# Designing a minibinder for tubulin-specific chaperone A

The target is tubulin-specific chaperone A from Eumalacostraca.

Target sequence: MADPRLKSLRIKTGVLKRTYKETISYQNEAAKIQEKIKKMQEDGEDVFYVKKQDGLLQETQSVIVDCQRRLNIAYADVSKLVQDETELEEAEEYIAAKAALEEAKALATA

Starting binder: SSSVLSEEERERGERISGAIGEEYMARAEEEPNFDDESVEAILKEVRERLKAQGVSPKIIASFIWAFEDELEARIP

Here is the predicted structure of the unmutated complex.
Amino acid sequence: MADPRLKSLRIKTGVLKRTYKETISYQNEAAKIQEKIKKMQEDGEDVFYVKKQDGLLQETQSVIVDCQRRLNIAYADVSKLVQDETELEEAEEYIAAKAALEEAKALATA
Amino acid sequence: SSSVLSEEERERGERISGAIGEEYMARAEEEPNFDDESVEAILKEVRERLKAQGVSPKIIASFIWAFEDELEARIP
């Protein structure tokens, strides 16, 4: 009989880890778009094309805000499981959850 | 009301997302050992296909998060 608490740990940890990677990925994408805009402006490119890149940047930044919100929720969900299920502390799922919390801590609590 | 171009892009992105979602959900329903790694693989593939179709980042993210919830509900 599978322990449903281990399943919950595994699923919630997966959400946390994916959301963390997504947030970093979108932040990196936004930084790349910002550098592209800077280069286009320095090169004197048509303002129409610069403005389209700025629209993409704004959309990407909006996604980062949404990612941060989802990351905070996922972090809280995993934190609660780790706090509530200390009797599972030797299970692989529990250990992985703690590792994911440590990795995401600075970004999730910022 | 809203911009016609923005509205058309949103409707197109939502239509494409829906079709791809139905395709992958049908495949997920037939997968014998569906687990959290299955979810990760599907989401990666879906995201790549949506980007290739020119769907905006906001629509992709919104769809992916809702679709993730649907897929995870299938884990036994």
């Amino acid at each position: 009989m599978a322990d449903p608490r281990l399943k919950s740990l595994r699923i919630k940890t997966g959400v946390l880890k994916r959301t963390y990677k997504e947030t970093i990925s979108y932040q990196n994408e936004a930084a790349k778009i910002q550098e592209k805009i800077k280069k286009m402006q320095e090169d004197g490119e048509d303002v129409f094309y610069v403005k389209k890149q700025d629209g993409l940047l704004q959309e990407t930044q909006s996604v980062i805000v949404d990612c941060q919100r989802r990351l905070n929720i996922a972090y809280a969900d995993v934190s609660k499981l780790v706090q509530d299920e200390t009797e599972l502390e030797e299970a692989e799922e529990y250990i992985a959850a703690k590792a994911a919390l440590e990795e995401a801590k600075a970004l999730a609590t910022a | 009301s809203s911009s016609v171009l923005s509205e058309e892009e949103r409707e197109r992105g939502e239509r494409i997302s829906g079709a791809i979602g139905e395709e992958y959900m049908a495949r997920a329903e037939e997968e014998p050992n569906f687990d959290d790694e299955s979810v990760e693989a599907i989401l990666k593939e879906v995201r790549e296909r949506l980007k290739a179709q020119g769907v905006s980042p906001k629509i992709i993210a919104s769809f992916i998060w809702a679709f993730e919830d649907e897929l995870e509900a299938r884990i036994p």

Every structure and outcome here is a computed prediction, not a laboratory measurement.

## Trial 1

Q: Compared with the starting binder, is W65Y+P76Q predicted to bind more tightly or more loosely?

A: More loosely, so the start remains the working design. W65, in binder helix 3, hydrogen-bonds to target E22 and lies against D66, C67 and R70; tyrosine keeps only R70. At the binder's tail, Q76 loses proline's backbone hydrogen bond to target K7. Either edit could be responsible.

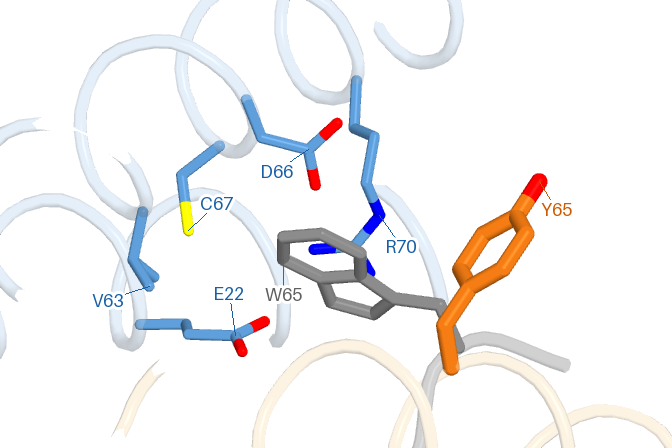
W65Y near target E22, D66, C67 and R70, with the old side chain gray, the new one orange and target residues blue. In every panel, a dashed line is a polar contact in that particular model; the text goes by what most predictions agree on, which may be fewer bonds.

## Trial 2

Q: What would you expect from E68D+P76N?

A: Essentially no change in predicted binding, and neither edit is kept. In binder helix 3, the shorter aspartate retains the salt bridge to target R18 but loses the one to R70. N76 gives up the backbone bond to target K7. Both lost contacts look dispensable here.

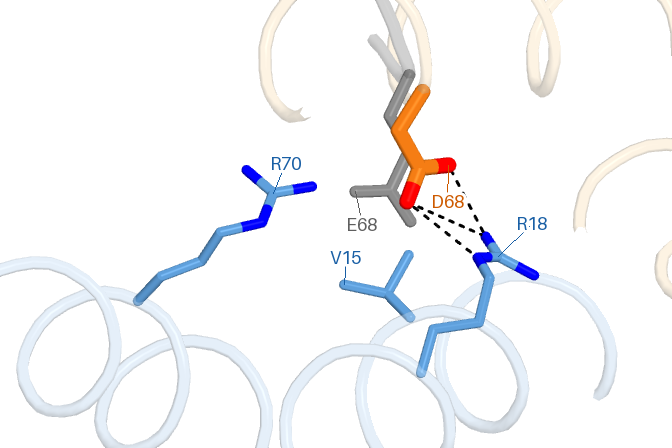
E68D near target V15, R18 and R70.

## Trial 3

Q: Is predicted binding lost with L43S?

A: No, it is gained, and L43S joins the working design. L43, in binder helix 2, only grazes target R18, and serine makes no lasting contact. However, binder D36 now forms a salt bridge with R18, and binder V39 rests against it. Removing leucine's bulk may let these neighbors settle closer.

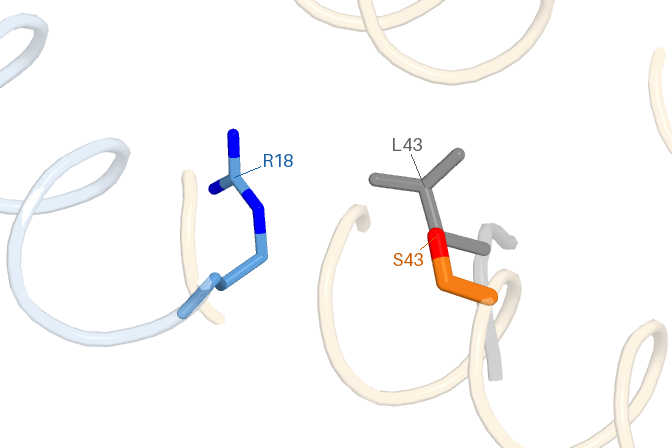
L43S near target R18.

## Trial 4

Q: Is E72Q modelled as tighter or looser than the working design?

A: Neither, and E72 stays. This helix 3 residue trades its salt bridge with target R18 for a hydrogen bond and close packing. A neutral polar group seems sufficient, perhaps because other binder acids already pair with that arginine.

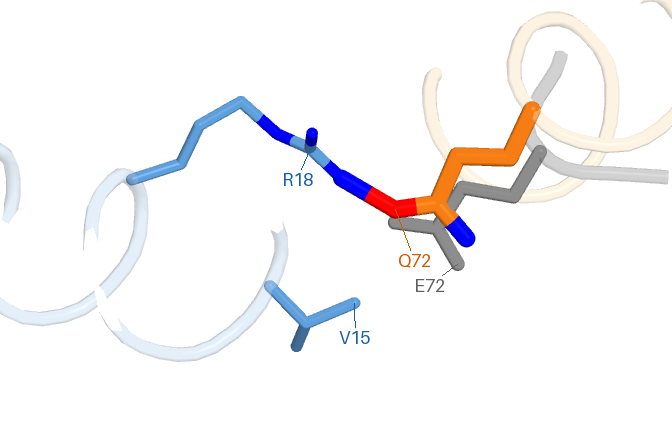
E72Q near target V15 and R18.

## Trial 5

Q: What outcome would you anticipate for P57S?

A: A decline in predicted binding, so proline stays. P57, early in binder helix 3, sits against target L56 and E59. Serine merely brushes the surrounding surface, and binder K58 loses its backbone hydrogen bond to target E59. A small polar side chain probably fills this spot poorly.

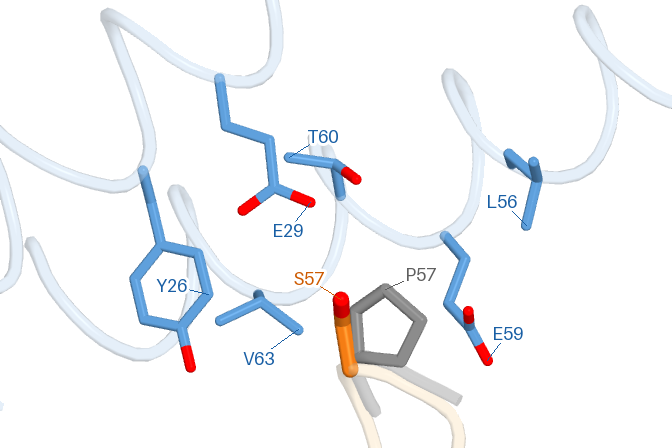
P57S near target Y26, L56, E59 and V63.

## Trial 6

Q: Does R47W cost predicted binding?

A: Yes, heavily, and it is discarded. R47, in binder helix 2, forms a salt bridge with target E22 and both hydrogen-bonds to and leans on Y26. The variant has no reliable modelled placement. Tryptophan lacks arginine's charge and flexible reach, which this site probably needs.

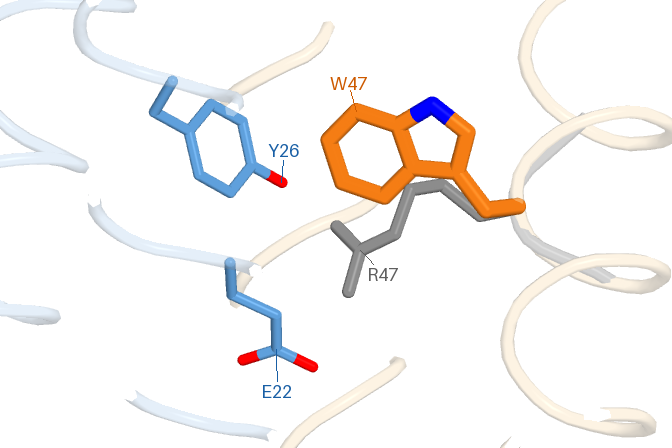
R47W overlaid on the earlier design's pose, near target E22 and Y26.

## Trial 7

Q: Is I20L+K44D predicted to tighten or loosen binding?

A: Tighten it, and both edits are carried forward. Position 20, in binder helix 1, has no stable target contact with either residue. In helix 2, K44 has none either, but aspartate forms a salt bridge with target K21. Swapping a positive charge for a negative one beside a lysine is a plausible explanation, although the pair does not isolate it.

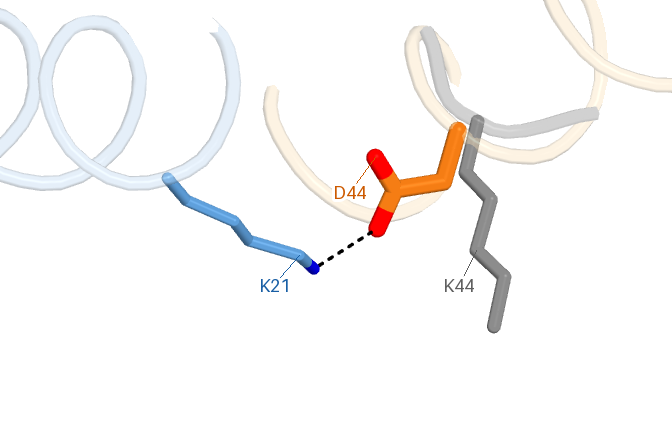
K44D near target K21.

## Trial 8

Q: What would you expect from K51E+E68P?

A: A large predicted decline; both edits are dropped. Binder K51, in helix 2, lightly touches target E29, while binder E68 packs and pairs its charge with target R18. The variant cannot be placed with confidence. Glutamate could repel E29, and proline removes a salt bridge and may distort helix 3, but their effects cannot be separated.

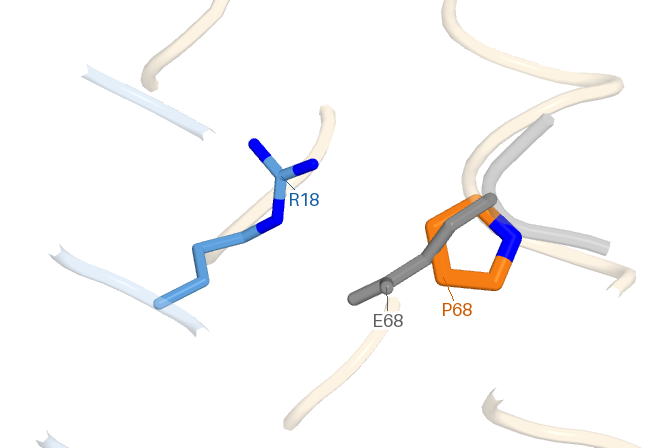
E68P overlaid on the earlier design's pose, near target R18.

## Trial 9

Q: Is predicted binding lost with L5V?

A: No, it is preserved, and the working design is unchanged. In the binder's opening loop, both leucine and valine only skim target E59, so shortening the side chain probably sacrifices little.

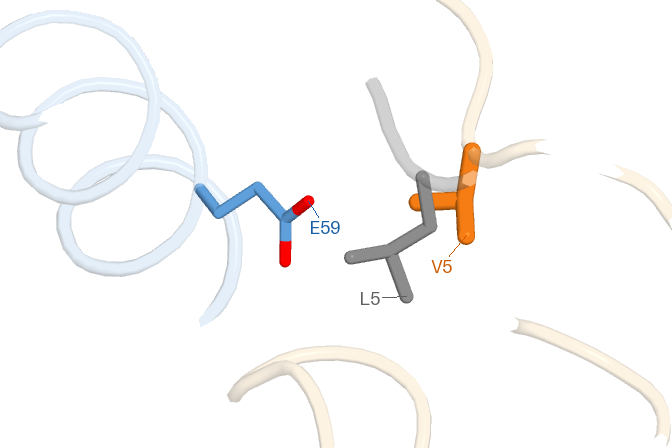
L5V near target E59.

## Trial 10

Q: Is P57A+E68F modelled as a tighter or a looser binder?

A: Far looser, and it is set aside. In binder helix 3, alanine offers less surface than proline to target L56 and E59, and phenylalanine cannot replace the salt bridge to target R18. No dependable bound structure emerges, and either edit or both could be the cause.

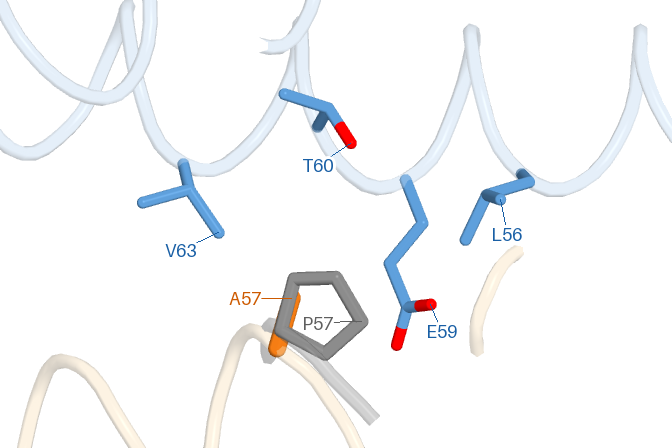
P57A near target L56, E59, T60 and V63.

## Trial 11

Q: What would you anticipate from W65Y alone?

A: A predicted decline, so tryptophan stays. Binder W65 hydrogen-bonds to target E22 and spreads across E22, V63, D66, C67 and R70. Tyrosine again holds only R70. With the edit isolated, tryptophan's broad double ring and its NH donor look like the features this patch favors.

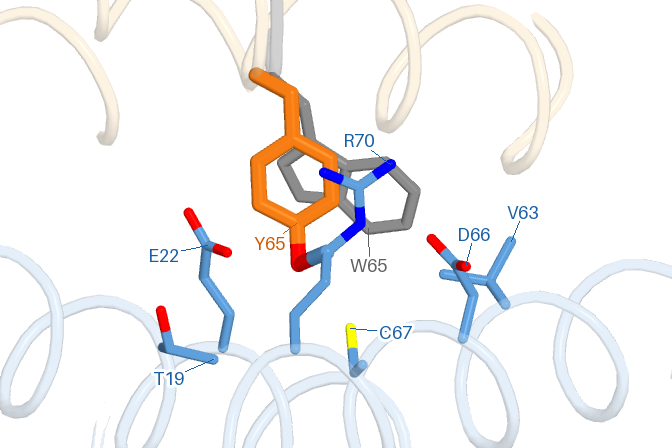
W65Y near target E22, V63, D66, C67 and R70.

## Trial 12

Q: Does V39A+A61L cost predicted binding?

A: Yes, a great deal, and neither edit is kept. In binder helix 2, alanine loses valine's contact with target R18. In helix 3, A61 touches target V63, while leucine also reaches E22 and C67. Yet binder W65 loses target V63, and binder E72 loses its salt bridge to target R18. Crowding at 61, a gap at 39, or both may be responsible.

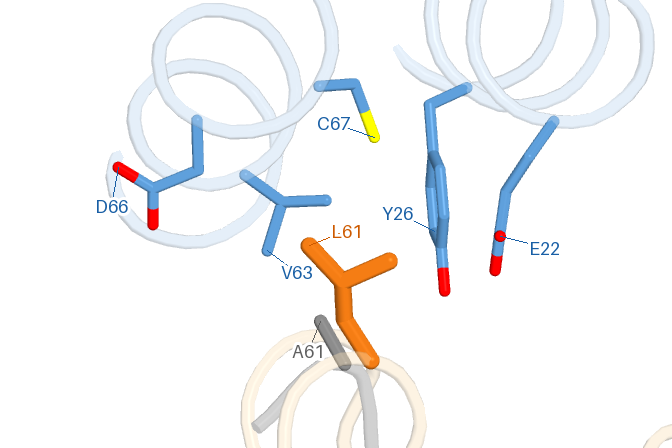
A61L near target E22, V63 and C67.

## Trial 13

Q: Is V39F predicted to bind more tightly or more loosely?

A: Much more loosely, so valine stays. Phenylalanine still lies against target R18, but distant contacts disappear: binder K58's backbone bond to target E59, binder W65's packing with target V63, and binder I75's with target I11. The larger ring may shift the whole binder.

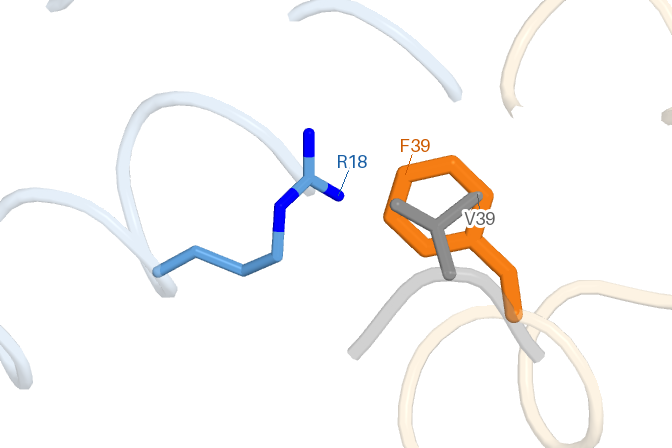
V39F near target R18.

## Trial 14

Q: What would you expect from V39Y?

A: A large predicted decline, and the edit is dropped. Tyrosine loses valine's contact with target R18. Binder E40 also loses its packing there, and binder D44 its salt bridge to target K21. Together with phenylalanine, this suggests that an aromatic ring is too bulky here.

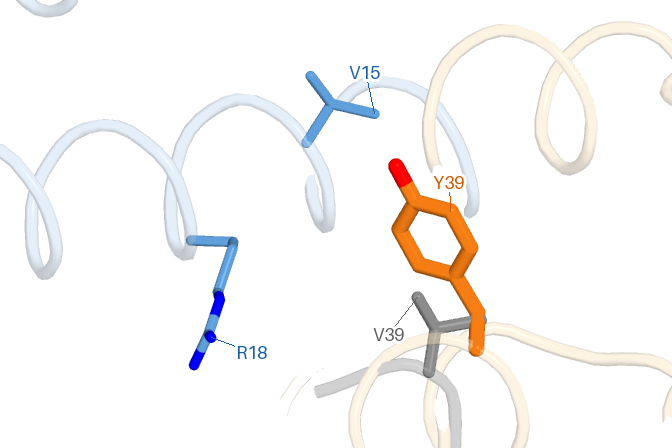
V39Y near target V15 and R18.

## Trial 15

Q: Is predicted binding lost with D36G?

A: Yes, it declines, so aspartate stays. D36, in binder helix 2, nestles against target G14 and forms a salt bridge with R18. Glycine hardly reaches R18. Losing the charge pair and the packing probably explains the result, and glycine may also loosen the helix.

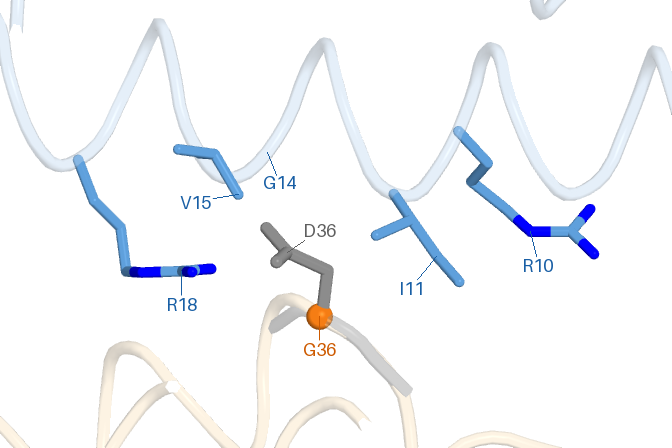
D36G near target G14 and R18.

## Trial 16

Q: Is V4F+V39I modelled as tighter or looser?

A: Tighter, and both edits enter the working design. In the binder's opening loop, V4 has no consistent target contact, whereas phenylalanine lies against target E59. Isoleucine keeps valine's contact with target R18 and its branched shape, adding just one carbon. Either edit could contribute to the gain.

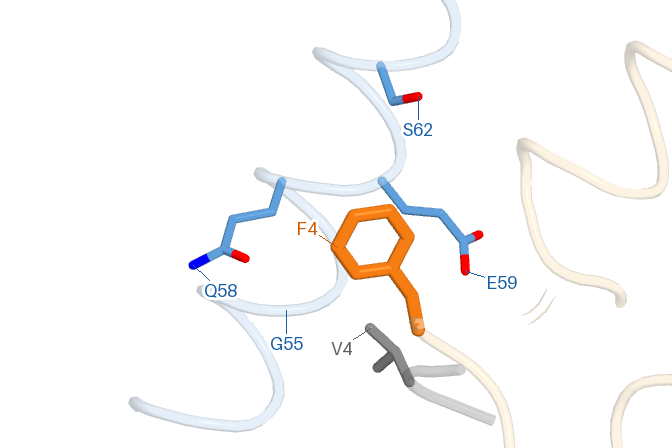
V4F near target Q58, E59 and S62.

## Trial 17

Q: What would you anticipate from F4Y?

A: Essentially no predicted change, and phenylalanine stays. Tyrosine adds a hydroxyl and touches target E59 only lightly. Firm packing by this loop residue therefore seems unnecessary.

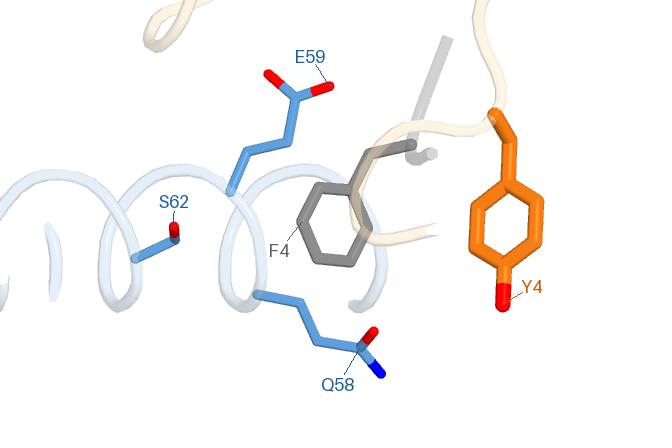
F4Y near target Q58, E59 and S62.

## Trial 18

Q: Does P57V cost predicted binding?

A: No, it is preserved, though the edit is not adopted. Valine trades proline's contact with target L56 for Y26, E59 and V63. Binder D44's salt bridge to target K21 and binder S56's hydrogen bond to target E59 are lost, possibly offsetting that packing. Since valine is tolerated and serine fares worse, nonpolar bulk may matter more than proline's ring.

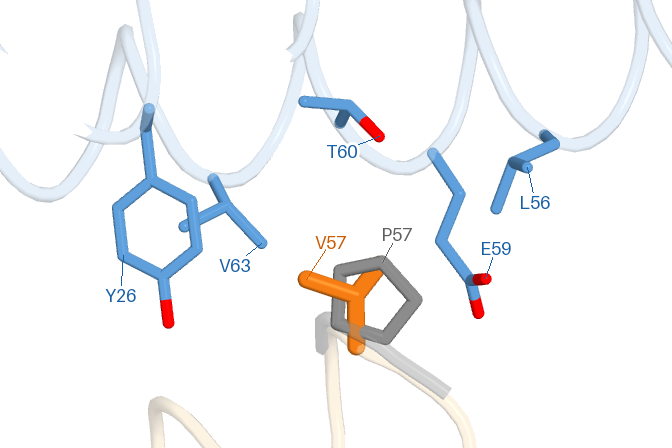
P57V near target Y26, L56, E59 and V63.

## The best design

The best design comes from trial 16 and carries V4F+I20L+V39I+L43S+K44D. It is predicted to bind far better than the start, with a confidently modelled interface.

Final binder: SSSFLSEEERERGERISGALGEEYMARAEEEPNFDDESIEAISDEVRERLKAQGVSPKIIASFIWAFEDELEARIP

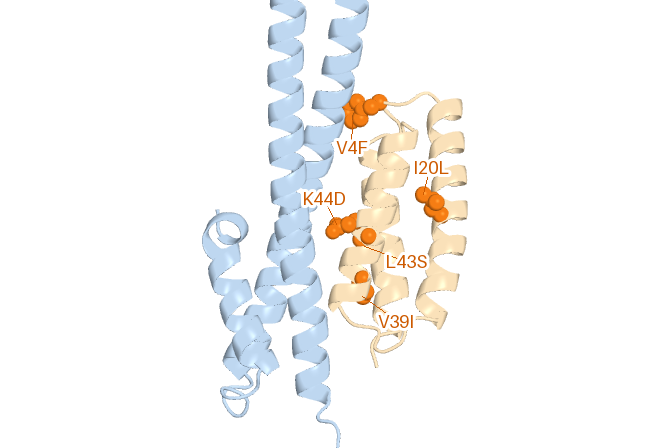
The final complex, with the target pale blue, the binder pale orange and side chains that differ from the start as orange spheres.

## What this target wants

The predictions favor acidic binder residues around target R18 and K21. Binder D36, E68 and E72 pair with R18, and binder E40 and D44 with K21. D36 matters on its own, whereas position 72 tolerates glutamine. Beside target R18, the predictions favor valine or isoleucine at binder position 39, and serine over leucine at 43.

Toward target E22, they favor arginine at binder position 47 and tryptophan at 65, whose ring also covers target D66 and R70. Binder position 57 suits a compact nonpolar residue, either proline or valine. The best design also sets binder A61 against target V63, and binder K58 against target E59 and S62.

The predictions argue against aromatic rings at binder position 39, glycine at 36, tryptophan at 47, serine at 57 and tyrosine at 65. Proline or phenylalanine at 68, leucine at 61, glutamate at 51 and alanine at 39 or 57 are also suspect, but each appears only in a paired edit.